The target, an ACT domain-containing protein from Rubricoccaceae: MRSVAASFDDGPAPDVTRFVVTAYGRDTPGVLAAVSTELADMGVNILDVSQKVLQGYFTIVLFADLPAGTVEFGTVRQRLQARGEALGARVLAQHEELFQAMHRP

The starting binder: RKSLKKYLKRFKKAVAINEDDGEYDEAYDFLYKLSEKADDDDDELIFLVFYAPMYEVLLNNFKNGKISEEEAKEKRREFKEIYREFLQ

Predicted starting complex, target first:
Amino acid sequence: MRSVAASFDDGPAPDVTRFVVTAYGRDTPGVLAAVSTELADMGVNILDVSQKVLQGYFTIVLFADLPAGTVEFGTVRQRLQARGEALGARVLAQHEELFQAMHRP
Amino acid sequence: RKSLKKYLKRFKKAVAINEDDGEYDEAYDFLYKLSEKADDDDDELIFLVFYAPMYEVLLNNFKNGKISEEEAKEKRREFKEIYREFLQ
Repeated sequence: MRSVAASFDDGPAPDVTRFVVTAYGRDTPGVLAAVSTELADMGVNILDVSQKVLQGYFTIVLFADLPAGTVEFGTVRQRLQARGEALGARVLAQHEELFQAMHRP
Repeated sequence: RKSLKKYLKRFKKAVAINEDDGEYDEAYDFLYKLSEKADDDDDELIFLVFYAPMYEVLLNNFKNGKISEEEAKEKRREFKEIYREFLQ
């Protein structure tokens, strides 16, 4: 029996998994830098980034590609979550299909 | 600004579980308060940042056996409907 998460396409026949990173927390310097560094270390290509700081809080939405054969997407999720927790931020990575009608210039 | 808050409340209703999920309530309250500080120009960004963790709650409820597969499919459809309505 497949989970609801598994009902999403686990990647097209193409070589990449496109995904979205969302992050939020109290305004803490270096969260975007930490996330970007972690993604680069995993060979992820960042496509688009939006960040807002709102009276002591921040939000980040970031679109990215994970090339096939680098790491499992679950590893990307785990490493980003751990890096965010170290800075007091919640960081999630989810397949682009969840956000398919949302695209950032 | 009232339309964004309406959608945020619909996500909360869609993922509602037993009262003992205090971490969920904290995340919801934090993001709802954030939505009150945002300008109209920020609505899409706030919606996305709210949508993502609420969807994770739904997935965790299914993984942890708190809702059935049929309930999870229904809630997923509700999420996509809310998302589609927001984009209109």

The site combined a face of the target's β-sheet, including T22, Y24, S50, K52, V61 and Q94, with helical residues such as R77, L98, F99 and M102. The binder laid its third helix across this surface, flanked by its second and fourth. Every structure and binding outcome described here was computed, and none was measured.

The first mutant combined L31G and Y51L. Binder L31 had rested on target Y24, while binder Y51 lay against target L98 and F99 and hydrogen-bonded to the L98 backbone. It ranked lower than the starting binder, which remained the working design. No reliable bound arrangement emerged. Glycine tends to destabilize helices and leucine lacks tyrosine's hydroxyl, so either mutation could have been responsible.

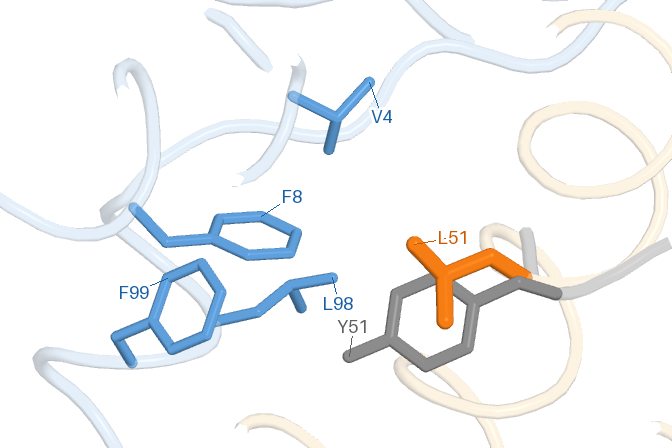
Binder Y51L beside target L98 and F99, with the old side chain gray, the new one orange and target residues blue. Here and below, any dashes link polar atoms that lie close in one sampled model; only those that persist from model to model count as bonds in the text.

K37I came with L59E. In helix 2, binder K37 had touched and hydrogen-bonded to target Q55; binder L59, in helix 3, had no consistent partner. Predicted affinity increased, and both mutations entered the working design. I37 gave up the hydrogen bond but lay against target L54 and Q55, while E59 made no lasting contact. Nonpolar packing on L54 may have helped, though the mutations were never separated.

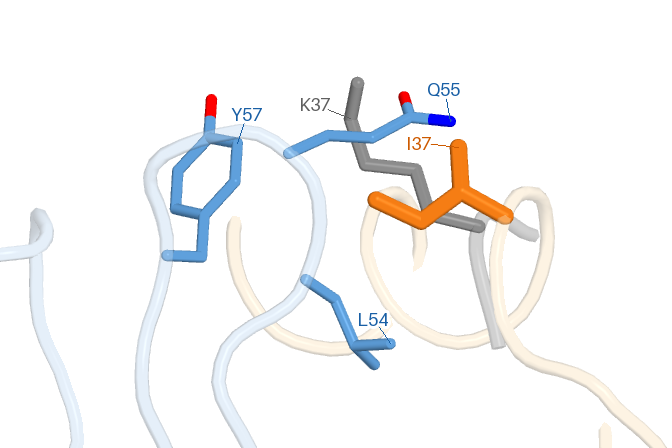
Binder K37I with target L54, Q55 and Y57.

Next were F30E and L45F. Binder F30 had covered target Y24, G25 and Y57, and L45, in helix 3, had touched target K52 and V61. The ranking hardly moved, and neither was kept. E30 stayed against both tyrosines and hydrogen-bonded to Y57. F45 spread over target S50 to K52 and T59 to V61, while binder D42 stopped packing on K52. Either both changes were tolerated or their effects cancelled.

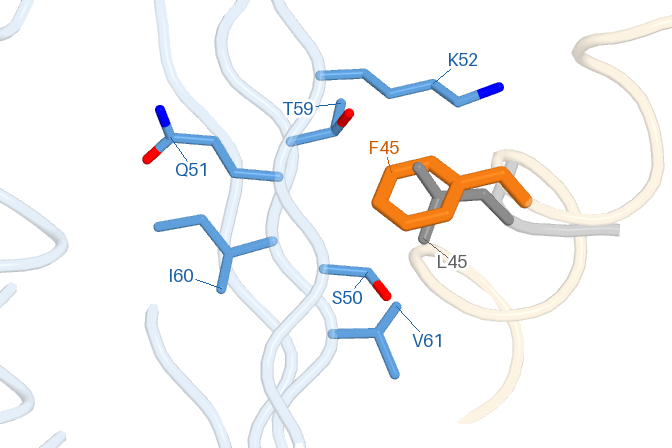
Binder L45F with target S50 to K52 and T59 to V61.

D42S replaced a binder loop residue that lay against target K52 and formed a salt bridge with it. Predicted affinity was essentially unchanged, so the aspartate stayed. Serine touched target K52 and L54 without the charge pairing. This bridge appeared dispensable, perhaps because neighboring acidic residues in the loop could also attract the lysine.

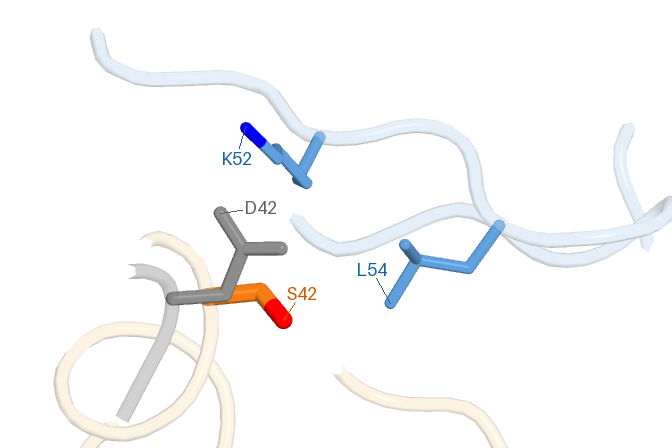
Binder D42S with target K52 and L54.

Another mutant paired I46N with Y51V. Binder I46 had only grazed target L54, whereas Y51 had its packing on target L98 and F99 and its backbone hydrogen bond. The pair ranked lower and was dropped. N46 found no stable partner, V51 merely brushed target M102, and binder Y83 lost a hydrogen bond to the F99 backbone. Valine was probably too short to replace the tyrosine, although I46N may have contributed.

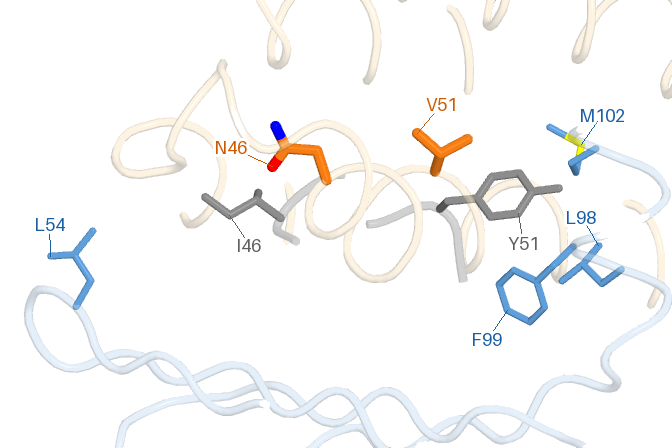
Binder Y51V and I46N with target L54, L98, F99 and M102.

A52F enlarged a helix 3 residue that sat against target T22 and F99, its backbone hydrogen-bonded to target Q94. Predicted affinity decreased sharply, and alanine was retained. The ring reached target V20 as well as T22, Q94 and F99, but the bond to Q94 disappeared, as did binder Y51's hold on L98 and F99. The bulk seemed to have wedged this part of the interface apart.

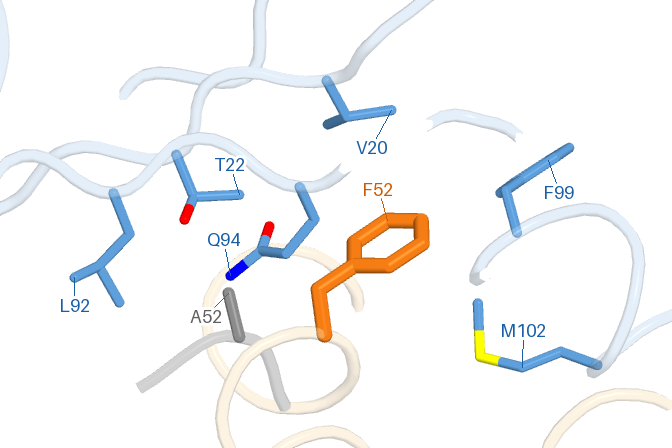
Binder A52F among target V20, T22, Q94 and F99.

L48I changed the branching of a helix 3 side chain nestled against target V61 and F99. This mutant ranked higher and became the working design. Isoleucine kept the same partners, and binder L45 gained contact with target S50. The contacts explained little, but branching nearer the backbone may have fitted this hydrophobic patch more snugly.

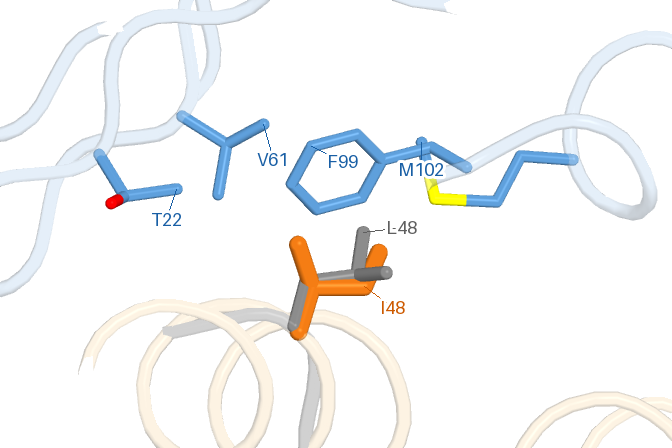
Binder L48I with target T22, V61, F99 and M102.

F30L and E56D were made together. Binder F30 had lain over target Y24, G25 and Y57; E56, in helix 3, had touched target L92 and formed a salt bridge with R77. A decrease in predicted affinity followed, and both were discarded. L30 no longer reached G25, and D56 kept L92 but lost the bridge. Aspartate, one carbon shorter, plausibly fell short of the arginine, though the cost could not be assigned to it alone.

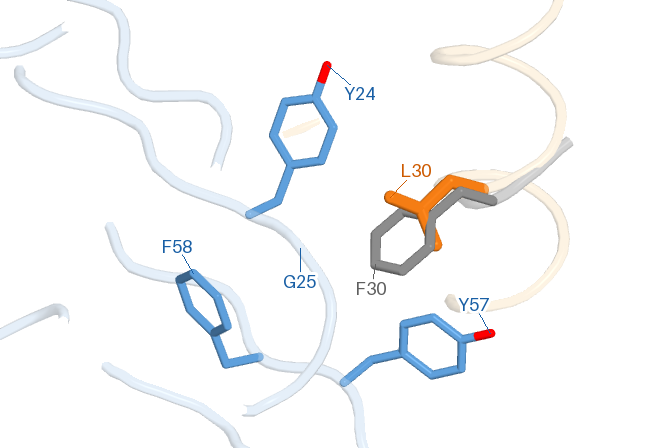
Binder F30L with target Y24, G25 and Y57.

L45I was combined with I48S. Binder L45 had been touching target S50 and V61, and I48 target V61 and F99. The mutant ranked far below the working design. I45 kept its partners and added target T59, but S48 only skimmed target T22, V61, F99 and M102. The likelier cause was the small, polar serine, which would have left a greasy patch poorly filled.

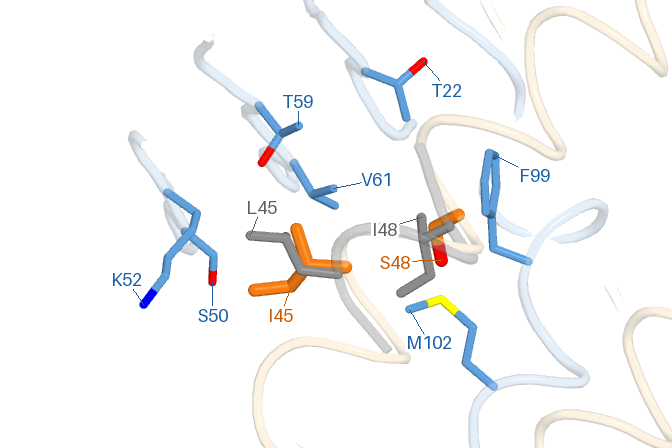
Binder L45I and I48S with target S50, T59, V61 and F99.

F30L was then paired with L31V. Binder F30 still covered target Y24, G25 and Y57, while L31 by now had no regular target contact. Predicted affinity decreased, and neither was adopted. L30 again missed G25, and V31 stayed clear of the target. Leucine may have matched the tyrosines less well than a ring did, or valine may have unsettled the helix.

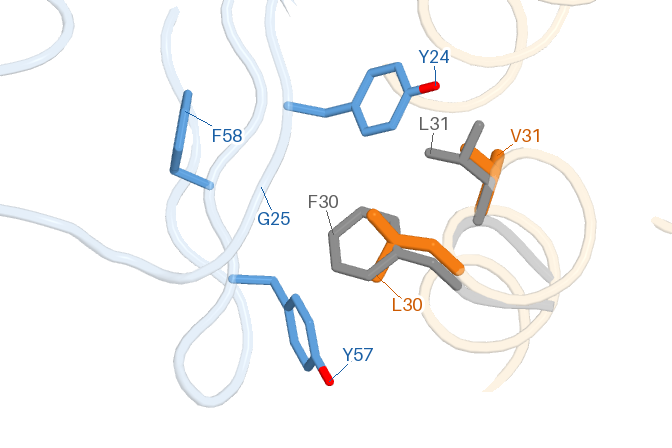
Binder F30L and L31V near target Y24, G25 and Y57.

A52S added just a hydroxyl to the binder alanine that faced target T22 and F99 and bonded through its backbone to Q94. It ranked lower, so alanine stayed. Serine preserved those contacts and even added hydrogen bonds to T22 and Q94. These perhaps failed to repay the cost of stripping water from a hydroxyl. Together with A52F, this suggested a tight space suited to a small nonpolar group.

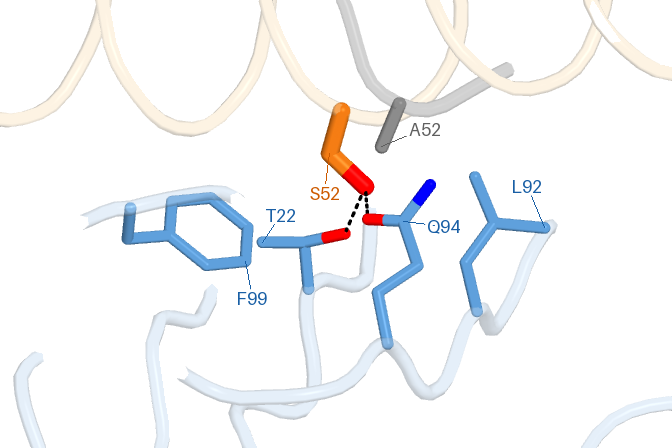
Binder A52S with target T22, Q94 and F99.

Y51L returned alongside E56S. Binder Y51 had engaged target L98 and F99, and E56 had engaged target R77 and L92. Predicted affinity decreased steeply, and the pair was rejected. No dependable complex was obtained, so new contacts could not be read. Removing a hydrogen-bonding ring and a charge pair together may have left helix 3 with too little to position it.

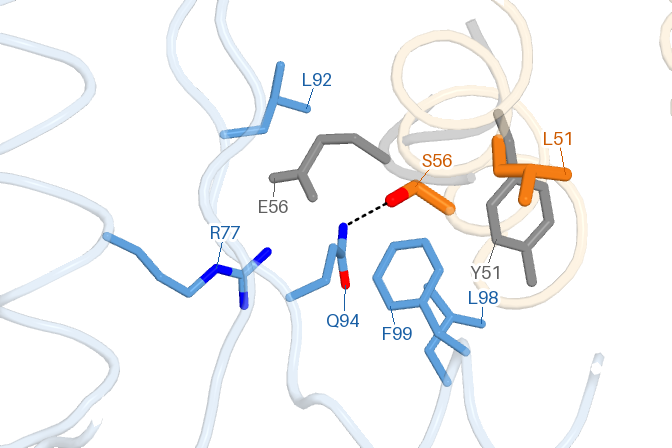
Binder E56S and Y51L with target R77, L92, L98 and F99.

D42E and E56D lengthened one binder acid and shortened another. D42 had bridged to target K52, and E56 to target R77 while resting on L92. This combination ranked lower than the working design. Both salt bridges vanished: E42 still touched K52, and D56 only grazed L92 and Q94. Since D42S had shed the K52 bridge harmlessly, the shortening at 56 was the stronger suspect.

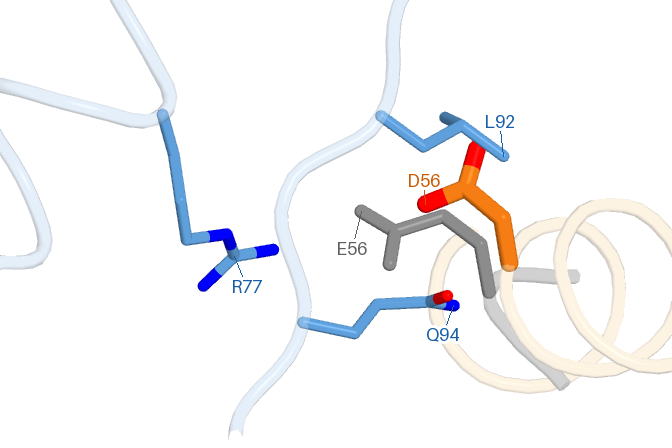
Binder E56D with target R77, L92 and Q94.

L45T was tried with Y83I. Binder L45 had sat on target S50 and V61, and Y83, in helix 4, on target F99 and A101. The decrease in predicted affinity was large, and the working design stood. T45 touched target K52 instead, while I83 met A101 and M102 but not F99. Either loss of packing could have mattered.

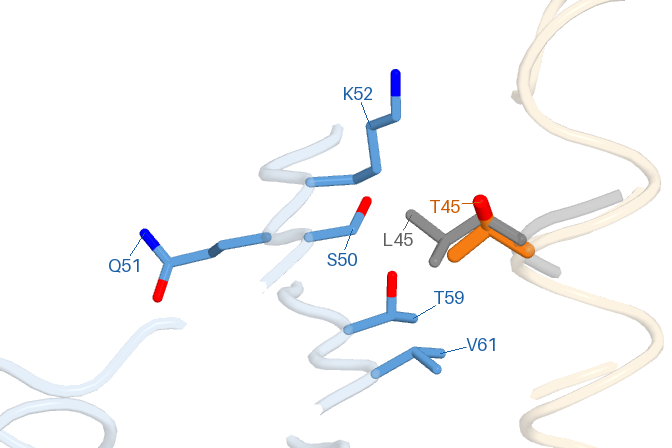
Binder L45T with target S50, K52 and V61.

L45T was also tried with K80Q, replacing the same binder leucine over target S50 and V61 and a helix 4 lysine with no persistent target contact. The mutant ranked higher, and both mutations were carried forward. T45 now touched both residues and hydrogen-bonded to S50, while Q80 stayed off the target. Binder D41 gained a salt bridge to target K52, though binder K63 came near the like-charged target R77. Threonine's hydroxyl and methyl plausibly suited a spot between a serine and a valine, but K80Q may have shared the credit.

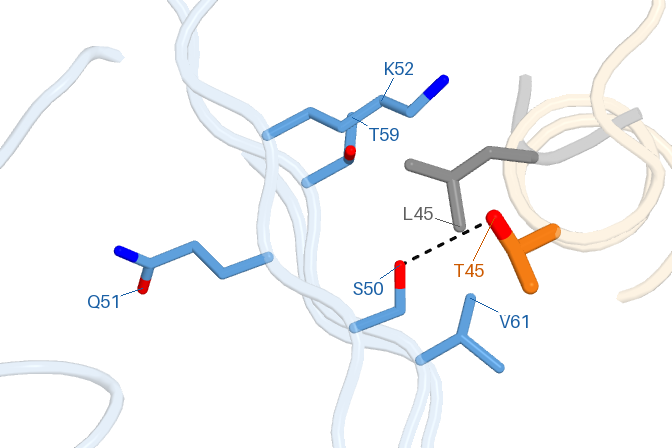
Binder L45T over target S50, T59 and V61.

Y83I was then made alone, removing a binder ring that lay against target F99, A101 and M102. Predicted affinity decreased greatly, and tyrosine was kept. Isoleucine held A101 and M102 but lost F99, and the bridge from binder D41 to target K52 also disappeared. Aromatic packing on F99 seemed important, and this mutation could account for the earlier result with L45T and Y83I.

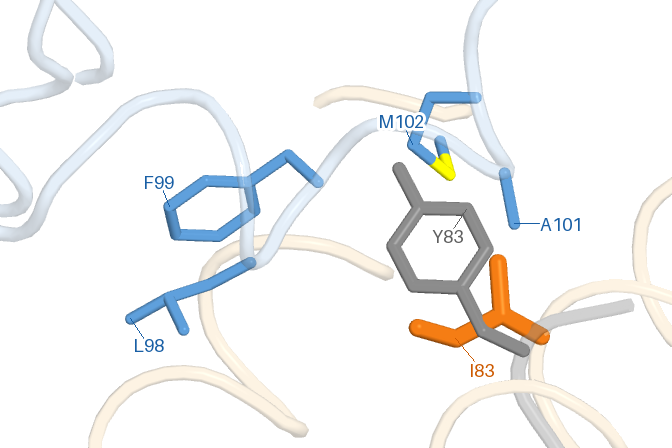
Binder Y83I with target F99, A101 and M102.

Y83I was also joined by L87F, one turn along helix 4. Binder Y83 had touched target F99, A101 and M102, and L87 had touched A101. The pair ranked much lower and was set aside. I83 again missed F99, F87 lay on M102, and binder E56 lost a hydrogen bond to target Q94. A ring added nearby apparently could not substitute for the one at 83.

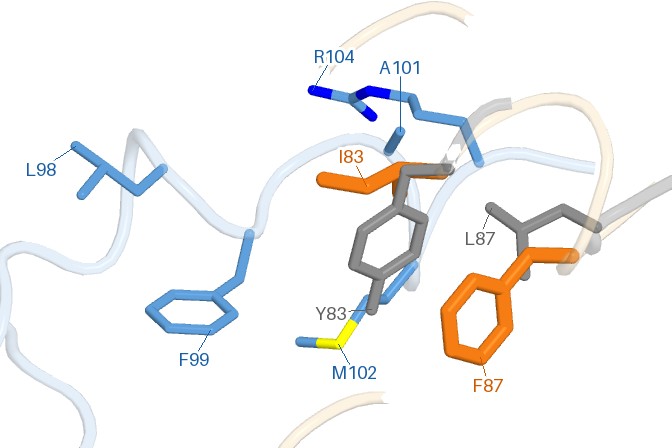
Binder Y83I and L87F with target F99, A101 and M102.

The best design overall carried K37I, L45T, L48I, L59E and K80Q. It ranked far higher than the starting binder, with a confidently predicted interface.

Its sequence: RKSLKKYLKRFKKAVAINEDDGEYDEAYDFLYKLSEIADDDDDETIFIVFYAPMYEVLENNFKNGKISEEEAKEKRREFQEIYREFLQ

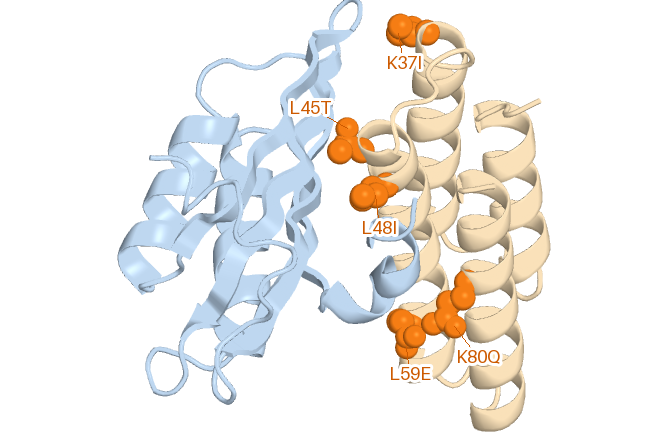
The whole final complex, with the target pale blue, the binder pale orange and side chains that differ from the start as orange spheres.

The predictions favored a binder that enclosed target F99 with well-fitted side chains: isoleucine at 48, also covering target V61; alanine at 52, against target T22; and tyrosine at 83. Single mutations supported each of these choices. Evidence from paired mutations pointed to tyrosine at binder 51, bonding to the target L98 backbone, and to glutamate at 56, long enough to reach target R77. More tentatively, the predictions favored threonine at binder 45 beside target S50, isoleucine at 37 near target Q55, and phenylalanine over leucine at 30, while the charge at 42 was optional.

What they disfavored was bulk or a hydroxyl at binder 52, smaller aliphatic replacements for the tyrosines at 51 and 83, serine at 48 and a shortened side chain at 56. Extra contacts or hydrogen bonds did not by themselves increase predicted affinity; fit around target F99 appeared to matter more.